# Mutations at the interface of an antibody Fv and an acyl carrier protein

The target is an acyl carrier protein from Actinomycetes: MNDDVYTFLTEVLADMNYDTAAVTPETELGPNGLDMESLAIAEVSIQVEDRYGVKFEEDEAEQLALMNLGQLVEEIVKRAAAVAK

The starting binder is an antibody Fv: VH: EVQLQESGPSLVKPSQTLSLTCSVTGDSVTRNLWSWIRKFPGNKLEYMGYILYKGSIFYHPSLKSRISITRDTSKNQYYLQLNSVTTEDTATYYCARGVRNYWGQGTSVTVSS VL: DIVLTQSPATLSVTPGDSVSLSCRASQSVKQYLHWYQQKSHESPRLLIKYINTLASGIPSRFSGSGSGTDFTLSINSVETEDFGMYFCQQARNELITFGGGTKLEIK

Backbone model:
């Protein structure tokens, strides 16, 4: 797991007033976890783009809502590597 | 430093189209979320809609039939068109970056014969 | 639409007073409740995000509290620069709405 990306995501979540003390890589963004609303998920995507240059397509919002934090970290790392090329 | 500046006519006649431009410096309109918000006489605020970094758009349902938000990435500008205006559209119009941050100075638009 | 109702509509105070402004939502907005200040001839300025987090550069005399449907903006020891309009905003869903505002004015 990329600790820098994970730390960044937890900081974003804390800034959005989520309780990050109980958050783990297995914590889902969707209803079984943080229960984030779609606009909140879009705001996370915006902050990820600002920090890492990674973009998520409009049709990916549903996929993001199904991810846990560990999966999101892996996807960011994967896409960040592709952007650097 | 991010700066947003509204421009366009200050007077529009009823039934015409209101066209406003937001010029952005210090950031790219291909990033983040870019909004139009208006404040009516009497201090009521209405979030009209926004364009996301990928180009997808949300419009307030009451405006959906007559509003258009577009952008020109080469000029780093985004635009509001509001068709078929009435005196009820008299307001100060703001462009903004993000849901909460970085508002423009606002531009006053009067709809009157 | 999620309707936000602010009260009182006007609050007249003397500098140094401590005050509370109310915002009530017609349905839960979870933590997606924010507060703005707007002074005459200025654009709105973000004060508090996500119920209780101060925005950058905002003095600590401002604070927020509440949950779900009932929210409060508090100003401890009002200063002369604080007079103006205060708006709450919910951004729980894509249809973002504002309260009707509270005018804070000098007594």
């Amino acid at each position: 797991m990329n600790d820098d990306v994970y730390t960044f995501l937890t900081e974003v979540l804390a800034d959005m007033n989520y309780d990050t003390a109980a958050v783990t890589p297995e914590t889902e963004l969707g209803p079984n976890g943080l229960d984030m609303e779609s606009l909140a998920i879009a705001e996370v995507s915006i902050q990820v783009e600002d920090r890492y240059g990674v973009k998520f397509e409009e049709d990916e919002a549903e996929q993001l809502a199904l991810m846990n934090l560990g999966q999101l970290v892996e996807e960011i790392v994967k896409r960040a590597a592709a952007v650097a090329k | 430093e991010v700066q947003l500046q509204e421009s366009g006519p200050s007077l529009v006649k009823p039934s015409q189209t209101l066209s406003l431009t937001c010029s952005v410096t210090g950031d790219s309109v291909t990033r983040n979320l870019w909004s139009w918000i208006r404040k009516f006489p009497g201090n009521k605020l209405e979030y009209m809609g926004y364009i996301l970094y990928k180009g997808s758009i949300f419009y307030h349902p009451s405006l959906k039939s007559r509003i258009s938000i577009t952008r020109d990435t080469s000029k780093n500008q985004y635009y509001l068109q509001l068709n078929s205006v009435t005196t009820e559209d008299t307001a100060t119009y703001y462009c903004a970056r993000g849901v909460r941050n970085y508002w423009g100075q606002g531009t006053s638009v009067t709809v009157s014969s | 639409d999620i309707v936000l109702t602010q009260s009182p509509a006007t609050l007249s105070v003397t500098p140094g007073d401590s005050v509370s402004l109310s915002c009530r939502a017609s349905q839960s907005v979870k933590q997606y409740l924010h507060w703005y200040q707007q002074k005459s001839h200025e654009s709105p300025r973000l004060l508090i995000k996500y119920i209780n987090t101060l925005a950058s550069g905002i003095p600590s005399r401002f604070s927020g509290s509440g949950s779900g449907t009932d929210f409060t903006l508090s100003i401890n020891s009002v200063e002369t620069e604080d007079f103006g309009m205060y708006f709450c905003q919910q951004a729980r869903n894509e249809l973002i709405t504002f309260g009707g505002g509270t005018k804070l004015e000098i007594k």

Binder residues are marked HC (heavy chain) or LC (light chain) and numbered sequentially along each chain, while unmarked residues belong to the target. All structures and binding effects are computed, and none has been measured.

The site is an acidic surface of helices and loops, with exposed hydrophobic side chains at M16, L39 and I46. The light chain initially covers D15 to Y18 and the region around E37, and the heavy chain lies along the helix bearing E43 and I46, extending to E57. Each candidate is built on and compared with the template, the best design up to that point.

## LC Q31N

Predicted binding by the LC Q31N variant trails that of the template. In CDR-L1, glutamine rests against N17 and Y18. Asparagine, one methylene shorter, gives up this packing and hydrogen bonds to the M16 backbone, which apparently does not repay the loss.

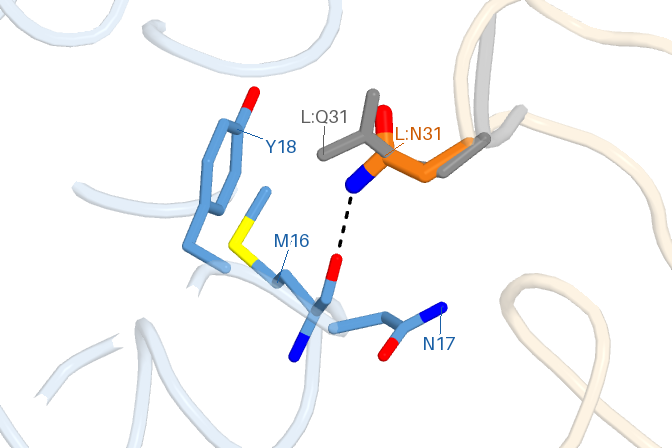
LC Q31N beside M16, N17 and Y18, with the old side chain in gray, the new one in orange and target residues in blue. In every panel, a dashed line is a polar contact in that particular model; the text goes by what most predictions agree on, which may be fewer bonds.

## HC S56I and LC K30S/Y32D/K49P

The binder receives HC S56I and LC K30S/Y32D/K49P, and the predicted outcome is a steep decline. No reliable complex emerges. In the template, HC S56 only grazes E58, but LC K30 pairs with D35 and E37, LC K49 pairs with D15, and LC Y32 lies against E37 and A40 while hydrogen bonding to Y18 and the E37 backbone. Removing lysines and placing aspartate near E37 plausibly repels this acidic target, although no single mutation can be blamed.

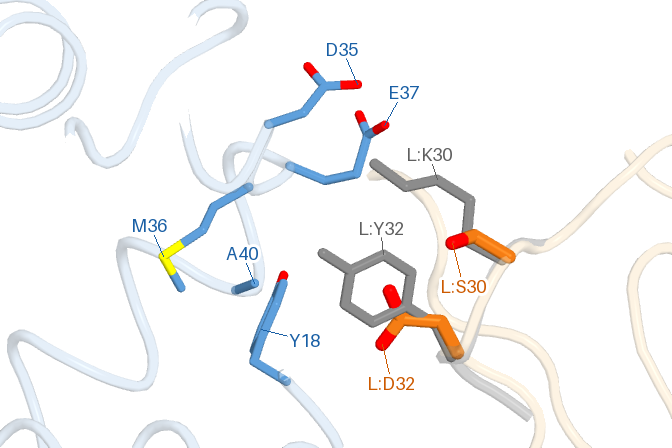
LC Y32D and LC K30S, overlaid on the template's pose, with Y18, D35, E37 and A40.

## HC R31H

When HC R31H is modeled, the stability of the complex is essentially unaffected. This CDR-H1 arginine only brushes E49, whereas the histidine ring settles against it. Elsewhere, the salt bridge from LC K49 to D15 disappears. The changes may offset each other, or both may be minor.

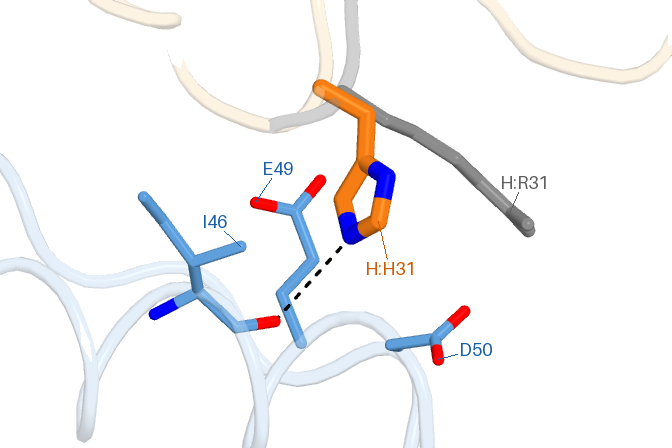
HC R31H with I46, E49 and D50.

## HC Y53F

Computed binding by the HC Y53F variant resembles that of the template. Phenylalanine preserves the contact between CDR-H2 and I46 but, lacking a hydroxyl, loses the hydrogen bond to the F56 backbone. The ring therefore seems to be the useful part of this side chain.

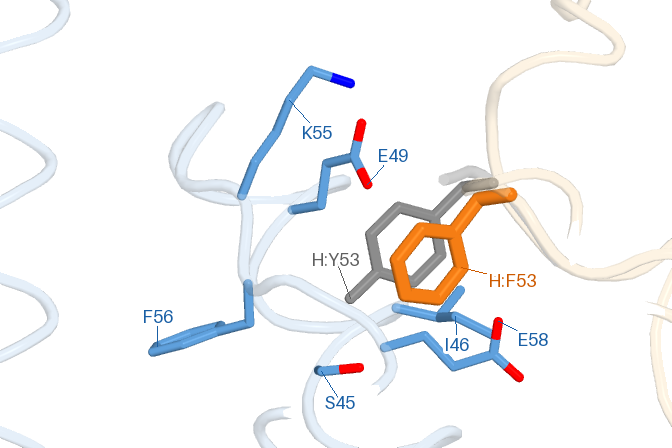
HC Y53F with S45, I46, K55 and F56.

## LC Y50E

The mutation LC Y50E brings a large decline in predicted binding. The variant cannot be placed on the target with confidence. The CDR-L2 tyrosine lies against M16 and hydrogen bonds to E43, while its backbone bonds to N17. Glutamate probably fails both by removing an aromatic surface from the methionine and by bringing negative charge toward E43 and D15.

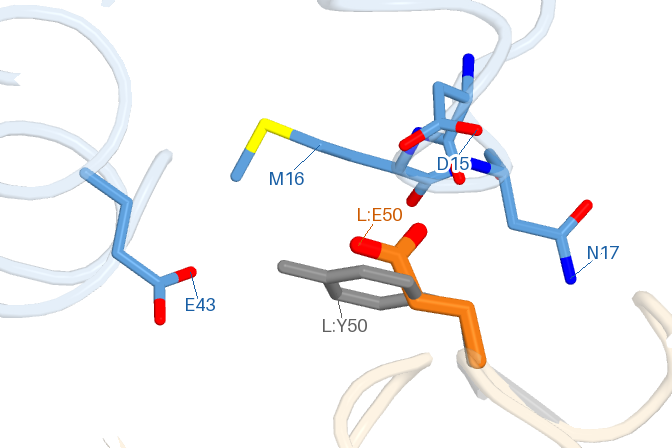
LC Y50E, overlaid on the template's pose, with D15, M16, N17 and E43.

## LC T53N

When LC T53N is modeled, the complex is stabilized. Threonine at this CDR-L2 position scarcely reaches D15, whereas asparagine hydrogen bonds to its backbone, probably because the amide extends farther than the threonine hydroxyl. The gain comes even though HC K54 now sits near the like-charged K55. This candidate becomes the template.

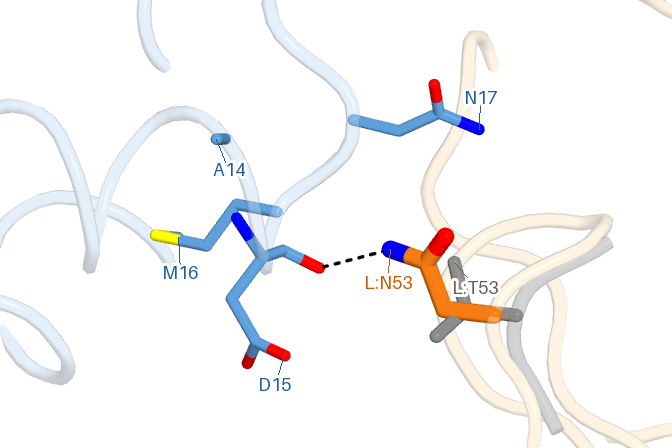
LC T53N with A14, D15, M16 and N17.

## HC K54N

Predicted binding by the HC K54N variant surpasses that of the template. The CDR-H2 lysine forms a salt bridge with E57 but also lies close to K55. Asparagine gives up both the attraction and the repulsion while staying in contact with E57 and E58. Its neighbors also engage more closely, HC L52 with I46 and HC Y53 with S45 and K55. Relief of the repulsion may let the loop settle, suggesting that local charge matters more here than the target's overall acidity. The mutation is carried forward.

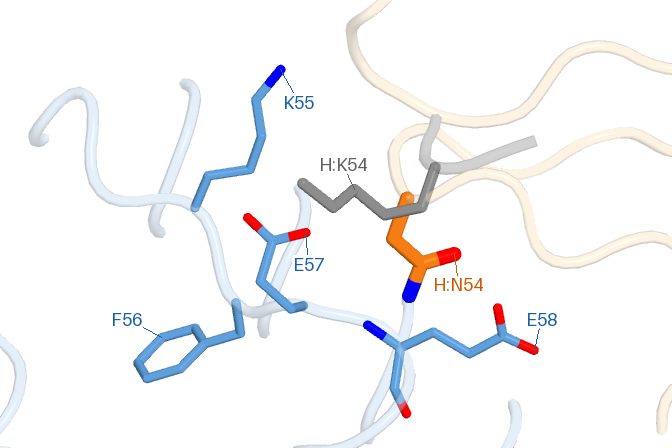
HC K54N with K55, F56, E57 and E58.

## HC T30P/R31Q/N32S/L52M

The heavy chain receives T30P/R31Q/N32S/L52M, and predicted binding declines. Proline has no backbone NH, and the backbone hydrogen bond from HC position 30 to K55 is lost. Glutamine keeps the contact with E49 but not the salt bridge that HC R31 now makes with D50. Serine largely withdraws from I46, which methionine still touches. HC Y53 trades its packing with S45 and K55 for a hydrogen bond to E49, and HC V99 leaves L39. The cost cannot be assigned to one mutation.

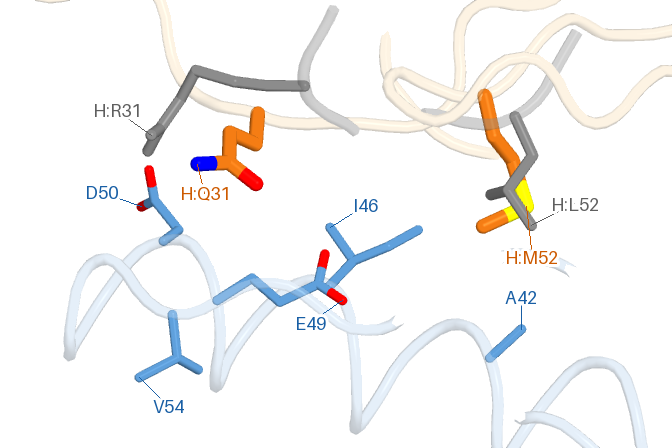
HC R31Q and HC L52M with A42, I46, E49 and D50.

## HC R31S

When HC R31S is modeled, the complex is about as stable as before. Serine loses the salt bridge with D50 and most of the contact with E49, and LC K30 no longer rests against E37. Together with the histidine result, this suggests that HC position 31 contributes little, perhaps because an exposed salt bridge competes with water.

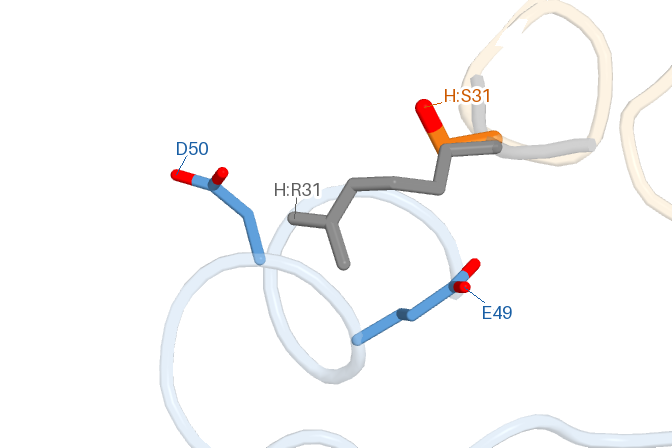
HC R31S with E49 and D50.

## HC T30S/S56Y and LC A91R/N93T

Computed binding by the variant carrying HC T30S/S56Y and LC A91R/N93T exceeds that of the template. HC S30 retains the backbone hydrogen bond to K55. HC Y56 loses the serine's hydrogen bond to E58 but lies against that residue, and both CDR-L3 positions remain at the fringe of L39.

The surrounding contacts rearrange: HC L52 moves from I46 to A42, HC V99 moves from L39 to I46, HC R100 gains a hydrogen bond to Q47, and HC Y53 releases the F56 backbone. The gain may reflect this repacking or the added positive charge, but the contacts do not identify its source. All four mutations enter the template.

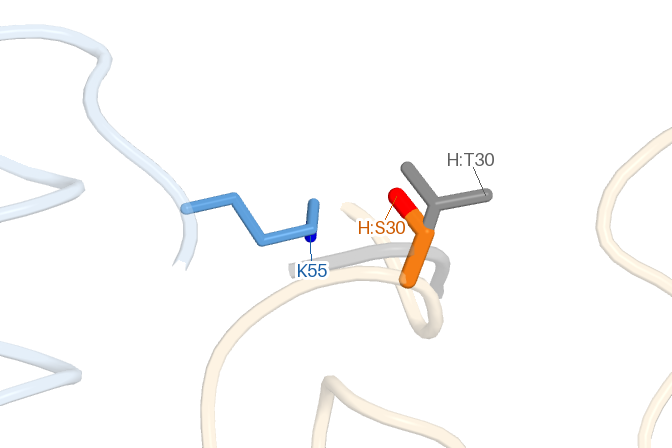
HC T30S with K55.

## HC N32R

With the mutation HC N32R, the predicted outcome is a decline. Arginine keeps the CDR-H1 contact with I46 and adds a salt bridge to D50. However, HC R100 loses its hydrogen bond to Q47, and LC Y50 loses both its hydrogen bond and its packing with E43. The longer side chain may disturb the fit along this helix by more than the new charge pair is worth.

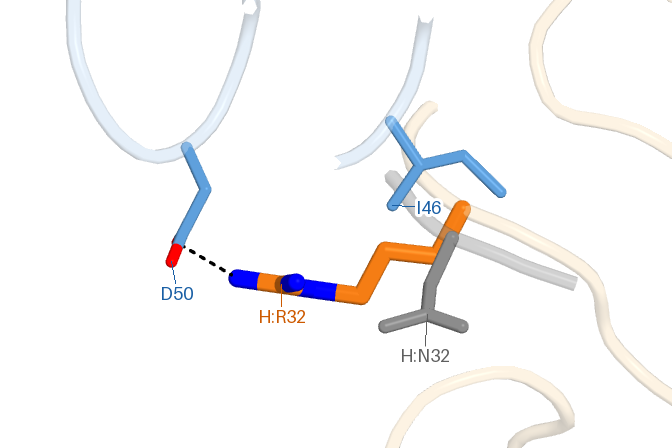
HC N32R with I46 and D50.

## LC Q31W/Y32K/K49Y/E94Q

When LC Q31W/Y32K/K49Y/E94Q is modeled, the complex is severely destabilized. Its arrangement is too uncertain for new contacts to be read. The mutations replace the glutamine fitted against M16 to Y18, the tyrosine spanning Y18, E37 and A40, the lysine paired with D15, and a glutamate only marginally near S38 and L39. The net charge becomes more positive, so favorable charge alone seems unable to substitute for these residues. Their separate roles remain unresolved.

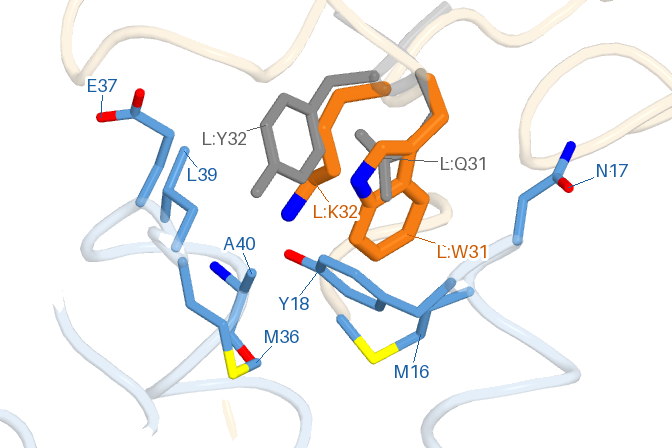
LC Y32K and LC Q31W, overlaid on the template's pose, with N17, Y18, E37 and A40.

## HC S30T

Predicted binding by the HC S30T variant is close to that of the template. Both residues hydrogen bond to K55 through the backbone, which makes the extra methyl group seem incidental. Because this reverses HC T30S, the earlier gain probably came from among the three accompanying mutations.

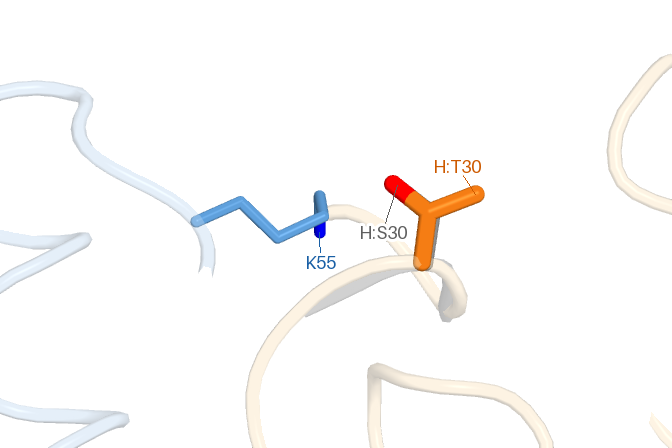
HC S30T with K55.

## HC L52N

The mutation HC L52N produces no appreciable change in predicted binding. Leucine rests against A42, whereas the polar asparagine only skims A42 and I46. This small hydrophobic contact in CDR-H2 appears dispensable.

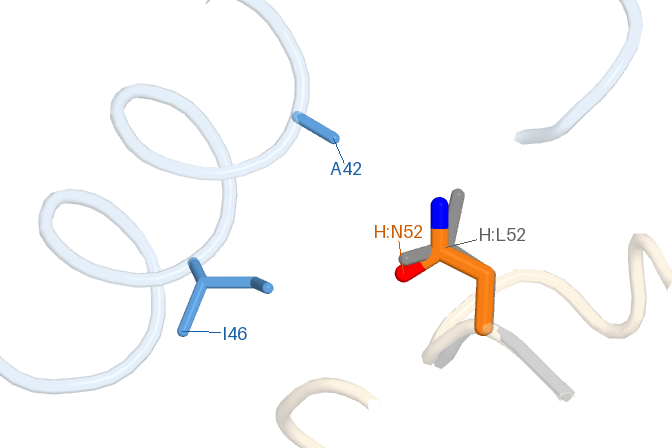
HC L52N with A42 and I46.

## HC N32E/Y53P/Y56R and LC Q31N

When HC N32E/Y53P/Y56R and LC Q31N are modeled together, the complex is destabilized. Glutamate and proline both still touch I46, but proline loses the tyrosine's hydrogen bond to S45 and its packing with S45 and K55. Arginine makes little contact with E58 despite their opposite charges. LC N31 keeps the M16 backbone bond, which glutamine also makes in this template, but again abandons N17 and Y18. The contacts of HC L52 with A42 and HC R100 with Q47 also disappear. LC Q31N is unfavorable alone and probably contributes, while the other effects cannot be separated.

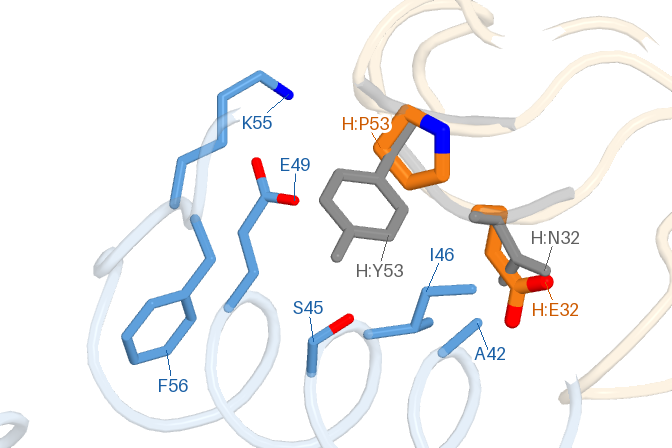
HC Y53P and HC N32E with S45, I46, E49 and K55.

## The resulting design and its interface

The best design carries HC T30S/K54N/S56Y and LC T53N/A91R/N93T. Its interface is modeled with confidence, and its predicted binding is far better than that of the starting Fv.

Its sequence is: VH: EVQLQESGPSLVKPSQTLSLTCSVTGDSVSRNLWSWIRKFPGNKLEYMGYILYNGYIFYHPSLKSRISITRDTSKNQYYLQLNSVTTEDTATYYCARGVRNYWGQGTSVTVSS VL: DIVLTQSPATLSVTPGDSVSLSCRASQSVKQYLHWYQQKSHESPRLLIKYINNLASGIPSRFSGSGSGTDFTLSINSVETEDFGMYFCQQRRTELITFGGGTKLEIK

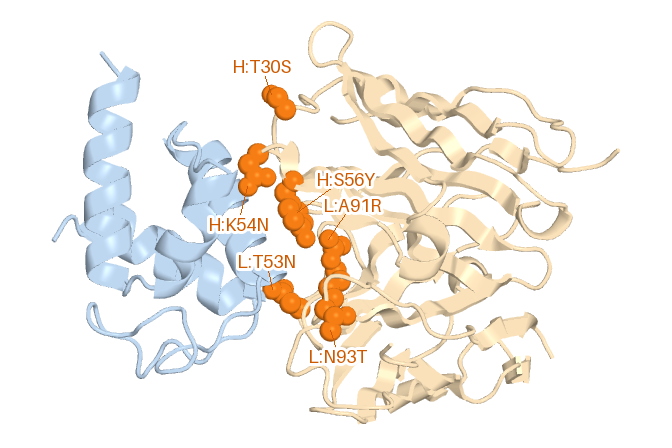
The final complex, with the target in pale blue, the binder in pale orange and side chains that differ from the start as orange spheres.

On the light chain, the predictions favor tyrosine at LC 50 against M16 and E43, glutamine at LC 31 to reach N17 and Y18, and asparagine at LC 53 to bond with the D15 backbone. LC Y32 and the basic LC K30, K49 and R92, which face D15, D35 and E37, are also worth retaining, although none is tested alone.

On the heavy chain, they favor an aromatic ring at HC 53 against I46, a neutral amide at HC 54 near K55, and asparagine over arginine at HC 32. HC V99 on I46, HC Y56 on E58 and HC R100 at Q47 and D50 complete this side, without individual proof of their value. HC 30 accepts serine or threonine, and HC 31 and HC 52 tolerate smaller polar residues.

The predictions argue against acidic side chains facing the target's carboxylates, lysine beside K55, and wholesale replacement of the CDR-L1 contacts. Acidic as it is, this target appears to reward a close aromatic and amide fit more reliably than an additional salt bridge.